# A nanobody against a cyanobacterial nucleotidyltransferase domain

A phenylalanine sits in the middle of this binding site, on a short, largely hydrophobic helix. It belongs to the target, a polymerase beta nucleotidyltransferase domain-containing protein from Cyanophyceae.

Target sequence: MQDKILTIAELRELSLQLLKKIPYLKMLVLFGSRATGNTNANSDWDFAVLCDEEKYNLYVQDHPLALFAIPGILGEIFKINSDNIDIIELNHCSELIAHFVARDGKVLYENQADEFEKFK

Starting nanobody: QVQLQESGGGLVQAGDSLRLSCAASGRTISGFDMGWFRQAPGKEREFVAGINSRGNRTHYADFVKGRFTISRDNVKNTVYLQMNSLKPEDTAVYYCAAERWDYRSGTVEPESYWGQGTQVTVSS

In silico complex, binder last:
């Protein structure tokens, strides 16, 4: 019913599993109320993902609905209710959303250490 | 095993509407994410629309521009694609797909099934 409250450090540690489960993932960022601390146990989890488009396009040939799996994958890894997870894909988001992610986001996973700095 | 059979395709004129159906058999679709894809001659298969297993999340390709609506009826074990304001560029074979993920096992290898496709041809 209520999602577990996790620190950013705990989320980062759990995010080490992501490459095995989402092999096309370049970056995962937490944003919104849970990143800023204005949250309660029932608040949504706002995650932004950046995907390697070439790897994603190959991956979906065998897994055509892969994007629908991401909330479930994150819910299992973080032990949170996947119905409360919203995913924004940074490859194709509005400039307004990209601004909020850059301003307020807490990076949880990068495949290379400077992915978030480049995004900004 | 899940068997998917599309129907409802045909030849129509630009501006017309069609409703595609994807009837599933073998197992209920209630645990499956469902989607529609299309492939025109000489082109790669491309995503059109998807709906999650609960039916509360949908996603559409940018080219849809509000013209298509995906829906599901778990009682009839069927997924639909309502296609309005059809354009000649929508001419393709349309495929239904179903995927189920077992998140508890930690696997990234879903159960995936495809239909045989239904032809949609839009003349100008």
């Amino acid at each position: 019913m209520q999602d577990k409250i996790l620190t950013i450090a705990e989320l980062r540690e759990l995010s080490l599993q992501l490459l095995k489960k989402i092999p096309y993932l370049k970056m995962l960022v937490l944003f919104g109320s849970r990143a800023t601390g204005n949250t309660n146990a029932n608040s949504d989890w706002d995650f932004a993902v950046l995907c390697d488009e070439e790897k994603y396009n190959l991956y979906v040939q065998d897994h055509p609905l892969a994007l629908f799996a991401i909330p479930g994958i994150l819910g299992e890894i973080f032990k949170i209710n996947s119905d409360n997870i919203d995913i924004i894909e940074l490859n194709h988001c509005s400039e307004l959303i990209a601004h909020f992610v850059a301003r307020d986001g807490k990076v949880l996973y990068e495949n290379q250490a400077d992915e978030f700095e480049k995004f900004k | 095993q899940v068997q998917l059979q599309e129907s409802g395709g045909g030849l129509v004129q630009a501006g017309d509407s069609l409703r595609l159906s994807c009837a599933a058999s073998g197992r209920t679709i209630s645990g499956f994410d469902m989607g529609w894809f299309r492939q025109a001659p000489g082109k790669e298969r491309e995503f059109v629309a998807g709906i999650n297993s609960r039916g509360n999340r949908t996603h559409y390709a940018d080219f849809v521009k509000g013209r298509f609506t995906i829906s599901r009826d778990n009682v009839k074990n069927t997924v639909y694609l309502q296609m309005n304001s059809l354009k000649p560029e929508d001419t393709a074979v349309y495929y239904c797909a179903a995927e189920r993920w077992d998140y508890r096992s930690g696997t990234v290898e879903p159960e995936s099934y495809w239909g045989q496709g239904t032809q949609v041809t839009v003349s100008s």

Both chains are numbered sequentially, so nanobody positions do not follow an antibody numbering scheme. All structures here are models, and every effect on binding is computed from them rather than measured.

That phenylalanine is target Phe68, flanked by Pro64, Leu65, Leu67 and Ala69. The nanobody's CDR1 and CDR2 meet it, while CDR3 runs from target His63 along the helix toward Glu76. Each mutant is compared with the working design, the best one so far. Substitutions always refer to the nanobody.

## The helix face around Phe68

H59V + Y103V + T107Y gives a predicted loss and is set aside. In the starting design, His59 of CDR2 rests against target Phe68, Tyr103 of CDR3 lies along target Ala69, Gly72, Ile73 and Glu76, and Thr107 has no consistent contact. The mutant cannot be placed reliably on the target. Replacing two contacting rings with short valines plausibly removes useful surface, though the three substitutions cannot be separated.

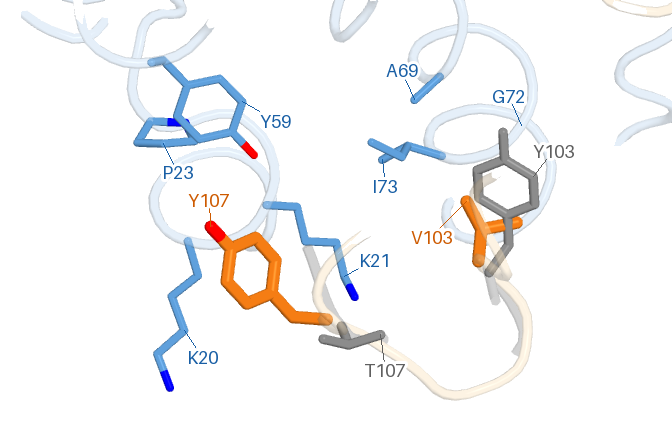
Y103V and T107Y near target Lys21, Ala69, Gly72 and Ile73, with old side chains in gray, new ones in orange and target residues in blue. The close-ups each come from a single predicted structure, whose polar contacts are dashed; the text goes by what most predictions agree on, which may be fewer bonds.

G50S + I51L, in CDR2, also brings a predicted loss. Gly50 and Ile51 only graze target Phe68; Ser50 presses against the ring, and Leu51 has no lasting contact. Nanobody Trp101 reaches target Lys21 but leaves Ala69, and nanobody Asp33 loses Phe68. A side chain at position 50 may crowd the ring at its neighbours' expense.

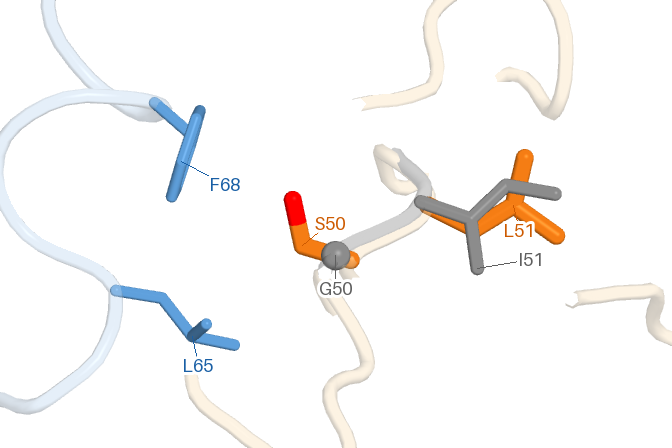
G50S and I51L beside target Leu65 and Phe68.

For D33P + Y103I, the prediction is another loss. Asp33 of CDR1 normally touches target Leu65 and Phe68, but the mutant yields no trustworthy complex to inspect. Proline restricts the backbone and could distort CDR1, while isoleucine lacks the flat face that Tyr103 lays over target Gly72. The starting nanobody remains the working design.

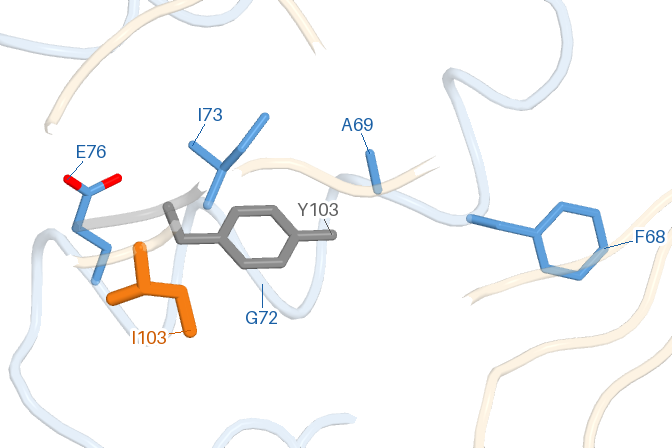
Y103I by target Ala69, Gly72, Ile73 and Glu76.

## Leu65, Leu67 and the edges of the patch

R57W + A97V produces a predicted gain and becomes the working design. Arg57 of CDR2 touches target Pro71 and hydrogen bonds to the backbone of Ser82 and Ile85. Tryptophan gives up those bonds to cover target Leu67, Phe68, Pro71 and Ile87, a nonpolar patch well suited to an aromatic ring. At the base of CDR3, valine fills out alanine's faint contact with target Pro64 and Leu65. Both substitutions add hydrophobic contact, and either could contribute.

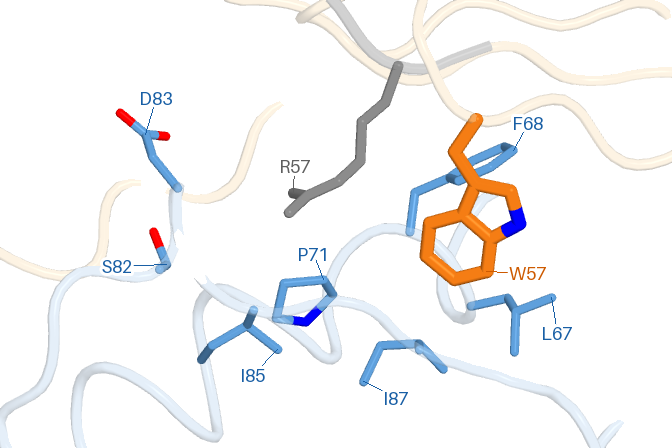
R57W among target Leu67, Phe68, Pro71 and Ile87.

With G35L + E99R comes a large predicted loss. Glu99 of CDR3 lies against target His63, Pro64 and Leu65 and hydrogen bonds to the Leu65 backbone. Arg99 bonds to the backbone of Leu65 and Leu67 but loses the close packing. Leu35 in CDR1 reaches target Leu67, whereas glycine only skims Leu65. The whole nanobody shifts, separating its Asp33 from target Leu65 and its Trp57 from Leu67, which suggests too much bulk at the centre.

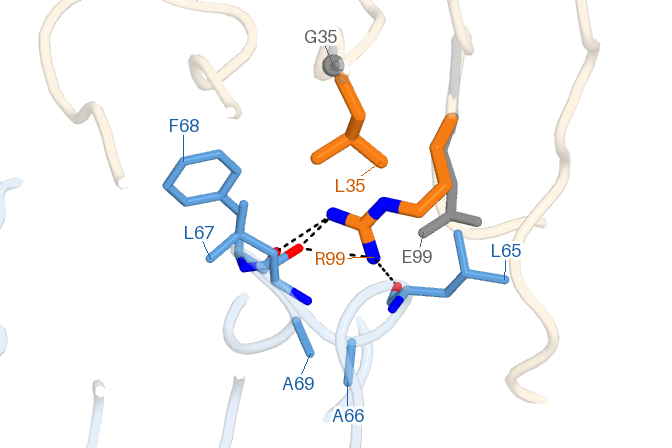
G35L and E99R near target Leu65, Leu67 and Phe68, with the old binder laid onto the new pose.

R54Y + Y103W registers a predicted loss and is also dropped. Arg54 of CDR2 contacts target Asp83 and bonds to its backbone, while tyrosine hardly reaches it. Trp103 keeps target Gly72 and Ile73 and adds Glu76, but lacks the hydrogen bond that Tyr103 makes to the Ala69 backbone in this model. The larger ring does not evidently compensate for what is given up.

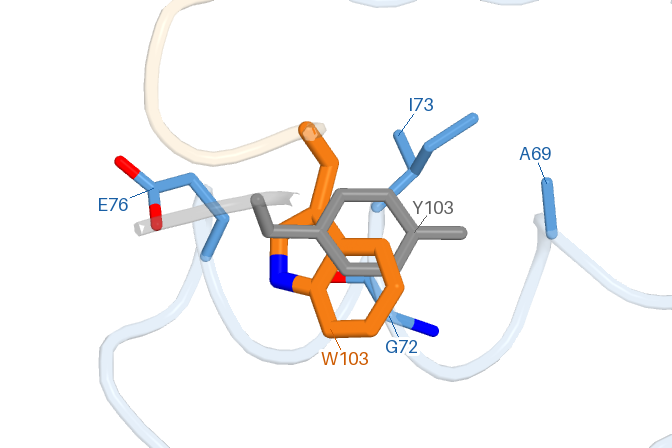
Y103W along target Ala69, Gly72, Ile73 and Glu76.

A predicted gain follows from D33L + P110R, and both are carried forward. Leu33 retains aspartate's contacts with target Leu65 and Phe68 and adds Ala69. These neighbours are all nonpolar, so replacing a charge with hydrocarbon is a likely benefit. In CDR3, Arg110 gives up proline's contact with target His63 and finds no regular partner. Elsewhere, framework Phe47 meets target Phe68, and the backbone of nanobody Arg104 bonds to target Lys21.

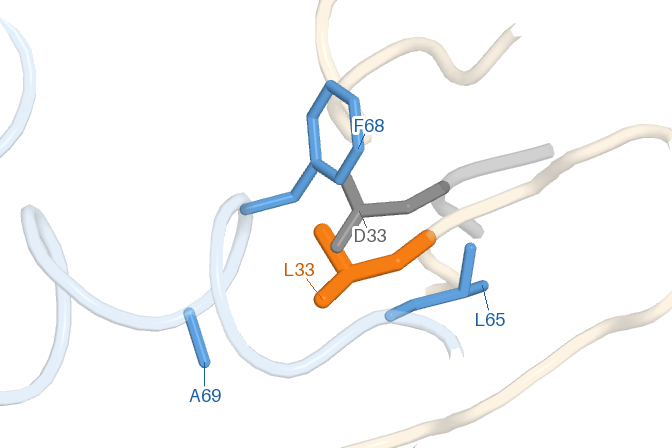
D33L against target Leu65, Phe68 and Ala69.

## The CDR2 and CDR3 sides of the helix

G50F + Y103W results in a large predicted loss. No dependable binding pose emerges, so the new contacts are unknown. Gly50 lies close to target Phe68, where a phenylalanine may simply not fit. Tryptophan again displaces the tyrosine covering target Ala69, Gly72 and Ile73, and may share the responsibility.

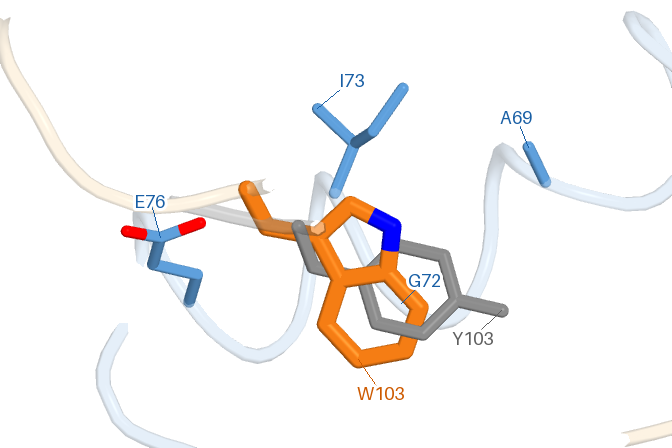
Y103W beside target Ala69, Gly72 and Ile73.

R54L + S105F leaves predicted binding essentially unchanged and is not adopted. Leucine still touches target Asp83 but cannot form arginine's salt bridge. Position 105 in CDR3 only brushes target Lys21, whether it is serine or phenylalanine. Unless the two effects cancel, the salt bridge contributes little, as is common for charge pairs exposed to water.

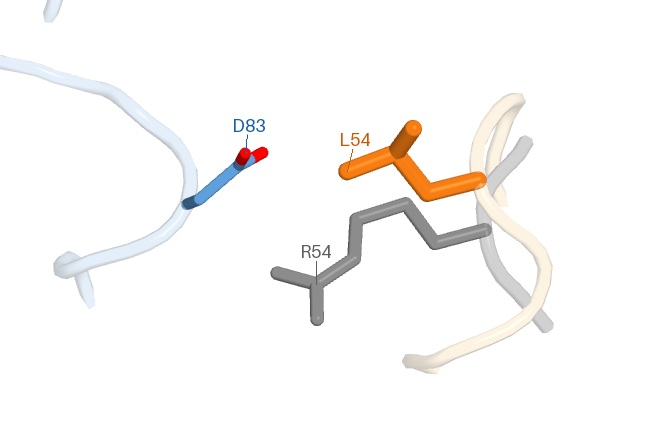
R54L next to target Asp83.

Shrinking two CDR3 rings with W101Y + Y103L causes a large predicted loss. Trp101 spans target His63, Ala66, Ala69 and Ile73, whereas tyrosine holds only Ala69. Leu103 keeps target Gly72 and Ile73 but lets go of Ala69. The small alanine and glycine residues leave a shallow helix surface, which broad rings probably cover better. New contacts from nanobody Arg110 to target Asp62 and His63 do not make up the difference.

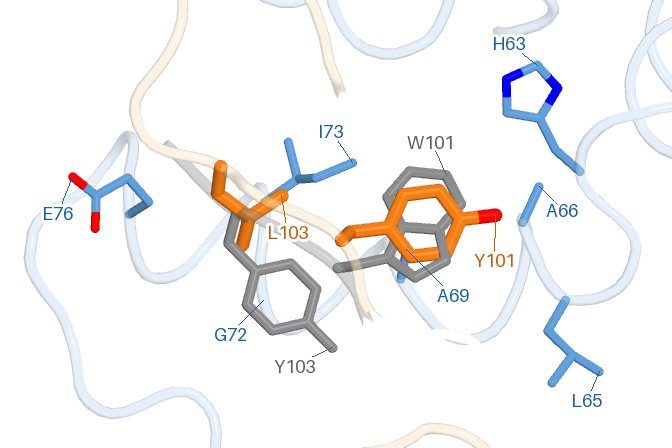
W101Y and Y103L over target His63, Ala66, Ala69, Gly72 and Ile73.

W57F + V108L + S112Q delivers a predicted gain and takes over as the working design. Phe57 covers the same target residues as tryptophan, namely Leu67, Phe68, Pro71 and Ile87, so the smaller ring seems sufficient. In CDR3, Val108 scarcely reaches target His63, while the longer Leu108 settles against Lys21 and Ile73. Gln112 keeps serine's contact with target Pro64 and bonds to the Asp62 backbone. Nanobody Arg110 now bonds to that backbone too and rests on His63. The added contacts point toward CDR3, without singling out a substitution.

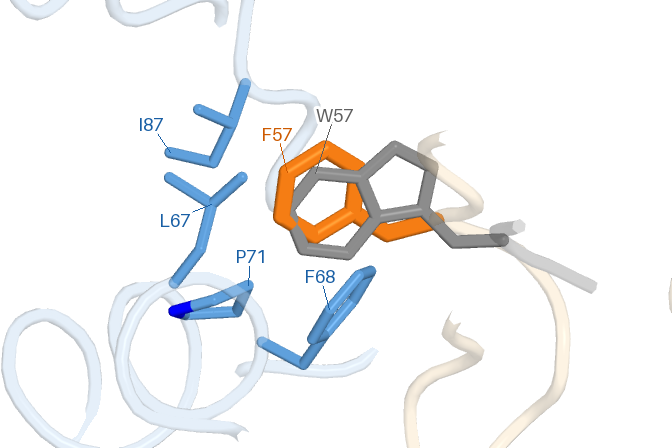
W57F against target Leu67, Phe68, Pro71 and Ile87.

## Pro64, Leu65 and the polar rim

The prediction for N52R + V97I is neutral, so the working design stays. Asn52 of CDR2 lightly touches target Phe68 and Pro71; arginine lies against both and hydrogen bonds to Ser82 and the Phe68 backbone. Ile97 contacts target Pro64 and Leu65, where valine now holds only Leu65. However, nanobody Phe57 loses target Pro71, and Glu99 loses Pro64 and its bond to Leu65. The new contacts appear to replace existing ones.

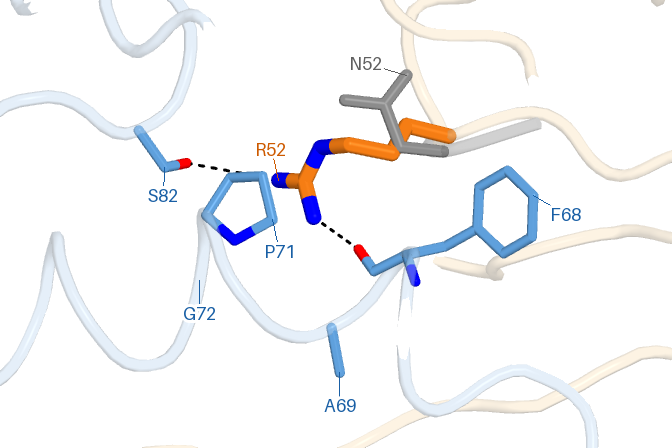
N52R near target Phe68, Pro71 and Ser82.

M34F + R54F + V97I earns a predicted gain, and all three are kept. Ile97 again adds target Pro64 to Leu65. Phe54 touches target Asp83 as arginine does, and position 34 in CDR1 remains marginal to target Leu65. Nanobody Asn52 gains target Phe68, while Glu99 and Gln112 lose hydrogen bonds and Trp101 loses target Ile73. These contacts do not clearly explain the gain, and V97I has already appeared in a neutral mutant.

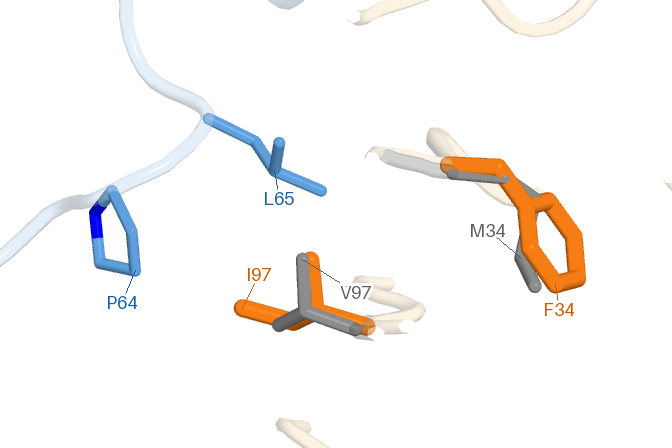
V97I and M34F near target Pro64 and Leu65.

L33M + R110E incurs a large predicted loss. Methionine preserves leucine's contacts with target Leu65, Phe68 and Ala69. Glu110, however, loses arginine's bond to the target Asp62 backbone and most of its contact with His63. Glutamate cannot donate that hydrogen bond and brings negative charge toward an aspartate, making it the likelier cause. Across the interface, nanobody Asn56 and His59 also lose bonds to target Asp86 and Glu89, respectively.

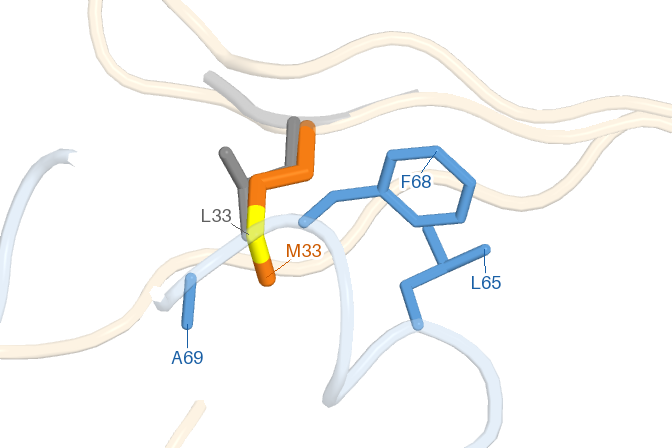
L33M beside target Leu65, Phe68 and Ala69.

## Phe68 and the neighbouring strand

The model assigns a large predicted loss to G50L + H59S + I97S. It finds no convincing pose for this mutant. In the working design, His59 touches target Leu67, Phe68 and His92 and hydrogen bonds to Glu89, a spread that serine is too short to match. Ser97 puts a small polar group where isoleucine meets target Pro64 and Leu65, and Leu50 adds bulk beside Phe68. Any of these could be damaging.

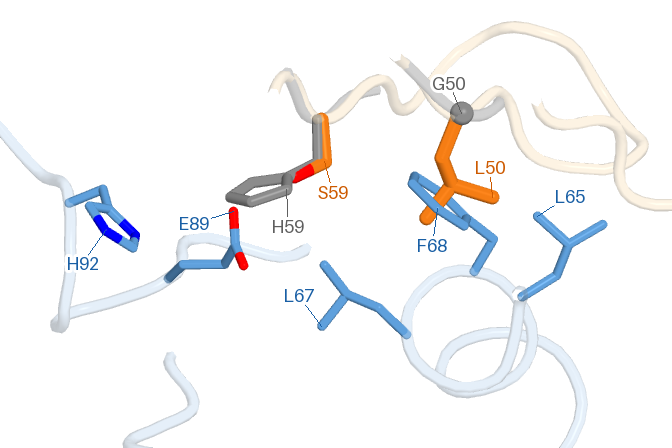
H59S and G50L near target Leu67, Phe68, Glu89 and His92, with the mutant laid onto the working design's pose.

H59L + A98M + W101I likewise shows a large predicted loss. Leu59 retains target Leu67 and Phe68 but loses His92 and the Glu89 bond, so it supplies only the nonpolar part of histidine's role. Ile101 just grazes target His63, where tryptophan covers His63, Ala66 and Ala69. Met98 in CDR3 loses even alanine's slight contact with target Leu65. The thinner contacts at 59 and 101 plausibly account for the result.

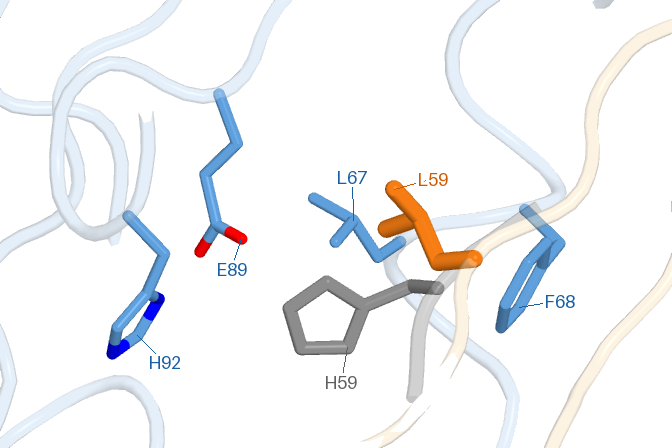
H59L among target Leu67, Phe68, Glu89 and His92.

From L33P + F54R + N56D comes a large predicted loss. The binding pose is too uncertain to interpret. Proline replaces the leucine that covers target Leu65, Phe68 and Ala69. Asn56 of CDR2 bonds to target Asp86 and the Ile85 backbone, and aspartate would remove its donor group while setting like charges together. Arg54, beside target Asp83, is a weaker suspect because earlier working designs accommodate it.

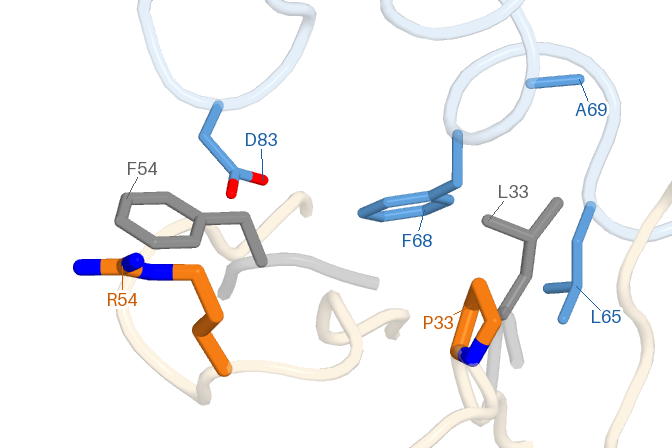
L33P and F54R with target Leu65, Phe68, Ala69 and Asp83.

G50S + R104G + Q112A leads to a large predicted loss and is discarded. Again the nanobody has no well-defined placement. Serine adds a side chain next to target Phe68, while Gly104 removes arginine's contact with target Glu76 and may loosen CDR3. Gln112 is by now only faintly in touch with target Asp62 and Pro64, so its replacement seems less likely to matter.

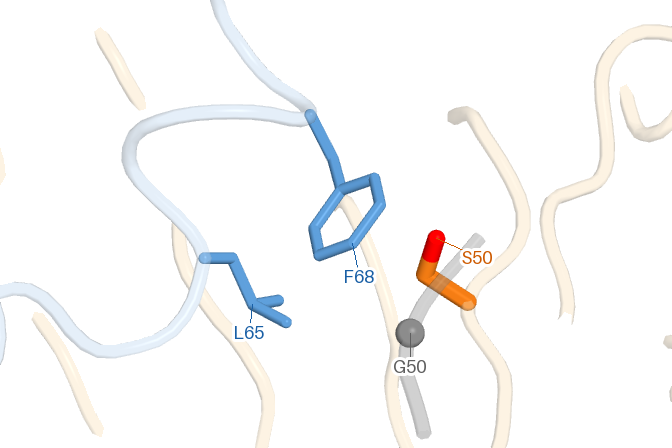
G50S near target Leu65 and Phe68.

## The interface as a whole

The best design overall is the working design established by M34F + R54F + V97I. Relative to the start it carries D33L + M34F + R54F + R57F + A97I + V108L + P110R + S112Q, with a large predicted gain and a confidently modelled interface.

Final nanobody: QVQLQESGGGLVQAGDSLRLSCAASGRTISGFLFGWFRQAPGKEREFVAGINSFGNFTHYADFVKGRFTISRDNVKNTVYLQMNSLKPEDTAVYYCIAERWDYRSGTLEREQYWGQGTQVTVSS

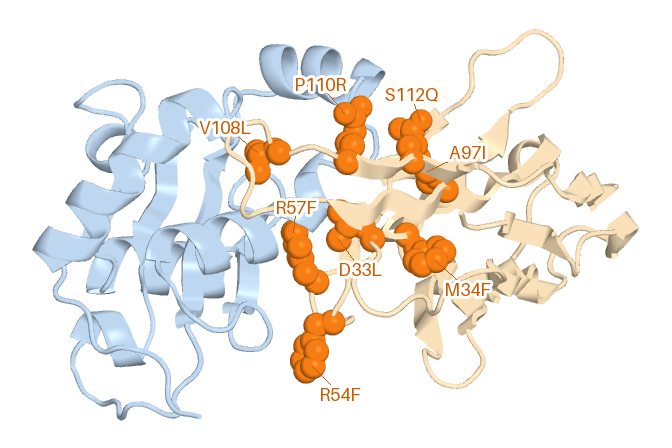
The final complex, with the target in pale blue, the nanobody in pale orange and side chains that differ from the start as orange spheres.

Because every mutant combines substitutions, the preferences at individual positions are inferences. At the centre, the predictions favor hydrophobic side chains on the nanobody: leucine at 33 against target Leu65, Phe68 and Ala69, an aromatic ring at 57 over Leu67, Phe68, Pro71 and Ile87, and valine or isoleucine at 97 against Pro64 and Leu65. Along the helix they favor nanobody Trp101 and Tyr103, with Leu108 reaching target Lys21 and Ile73.

At the rim, the predictions favor hydrogen-bond donors facing acidic residues: nanobody Asn56 to target Asp86, His59 to Glu89, and Arg110 to the Asp62 backbone. Position 54 appears more permissive and does not seem to need a salt bridge.

Every mutant that replaces nanobody Gly50, His59, Trp101 or Tyr103 is a predicted loss. The models also argue against proline at 33, added bulk at 35 and 99 together, and negative charge at 56 or 110. What they favor is close nonpolar cover around target Phe68, with room left for its ring.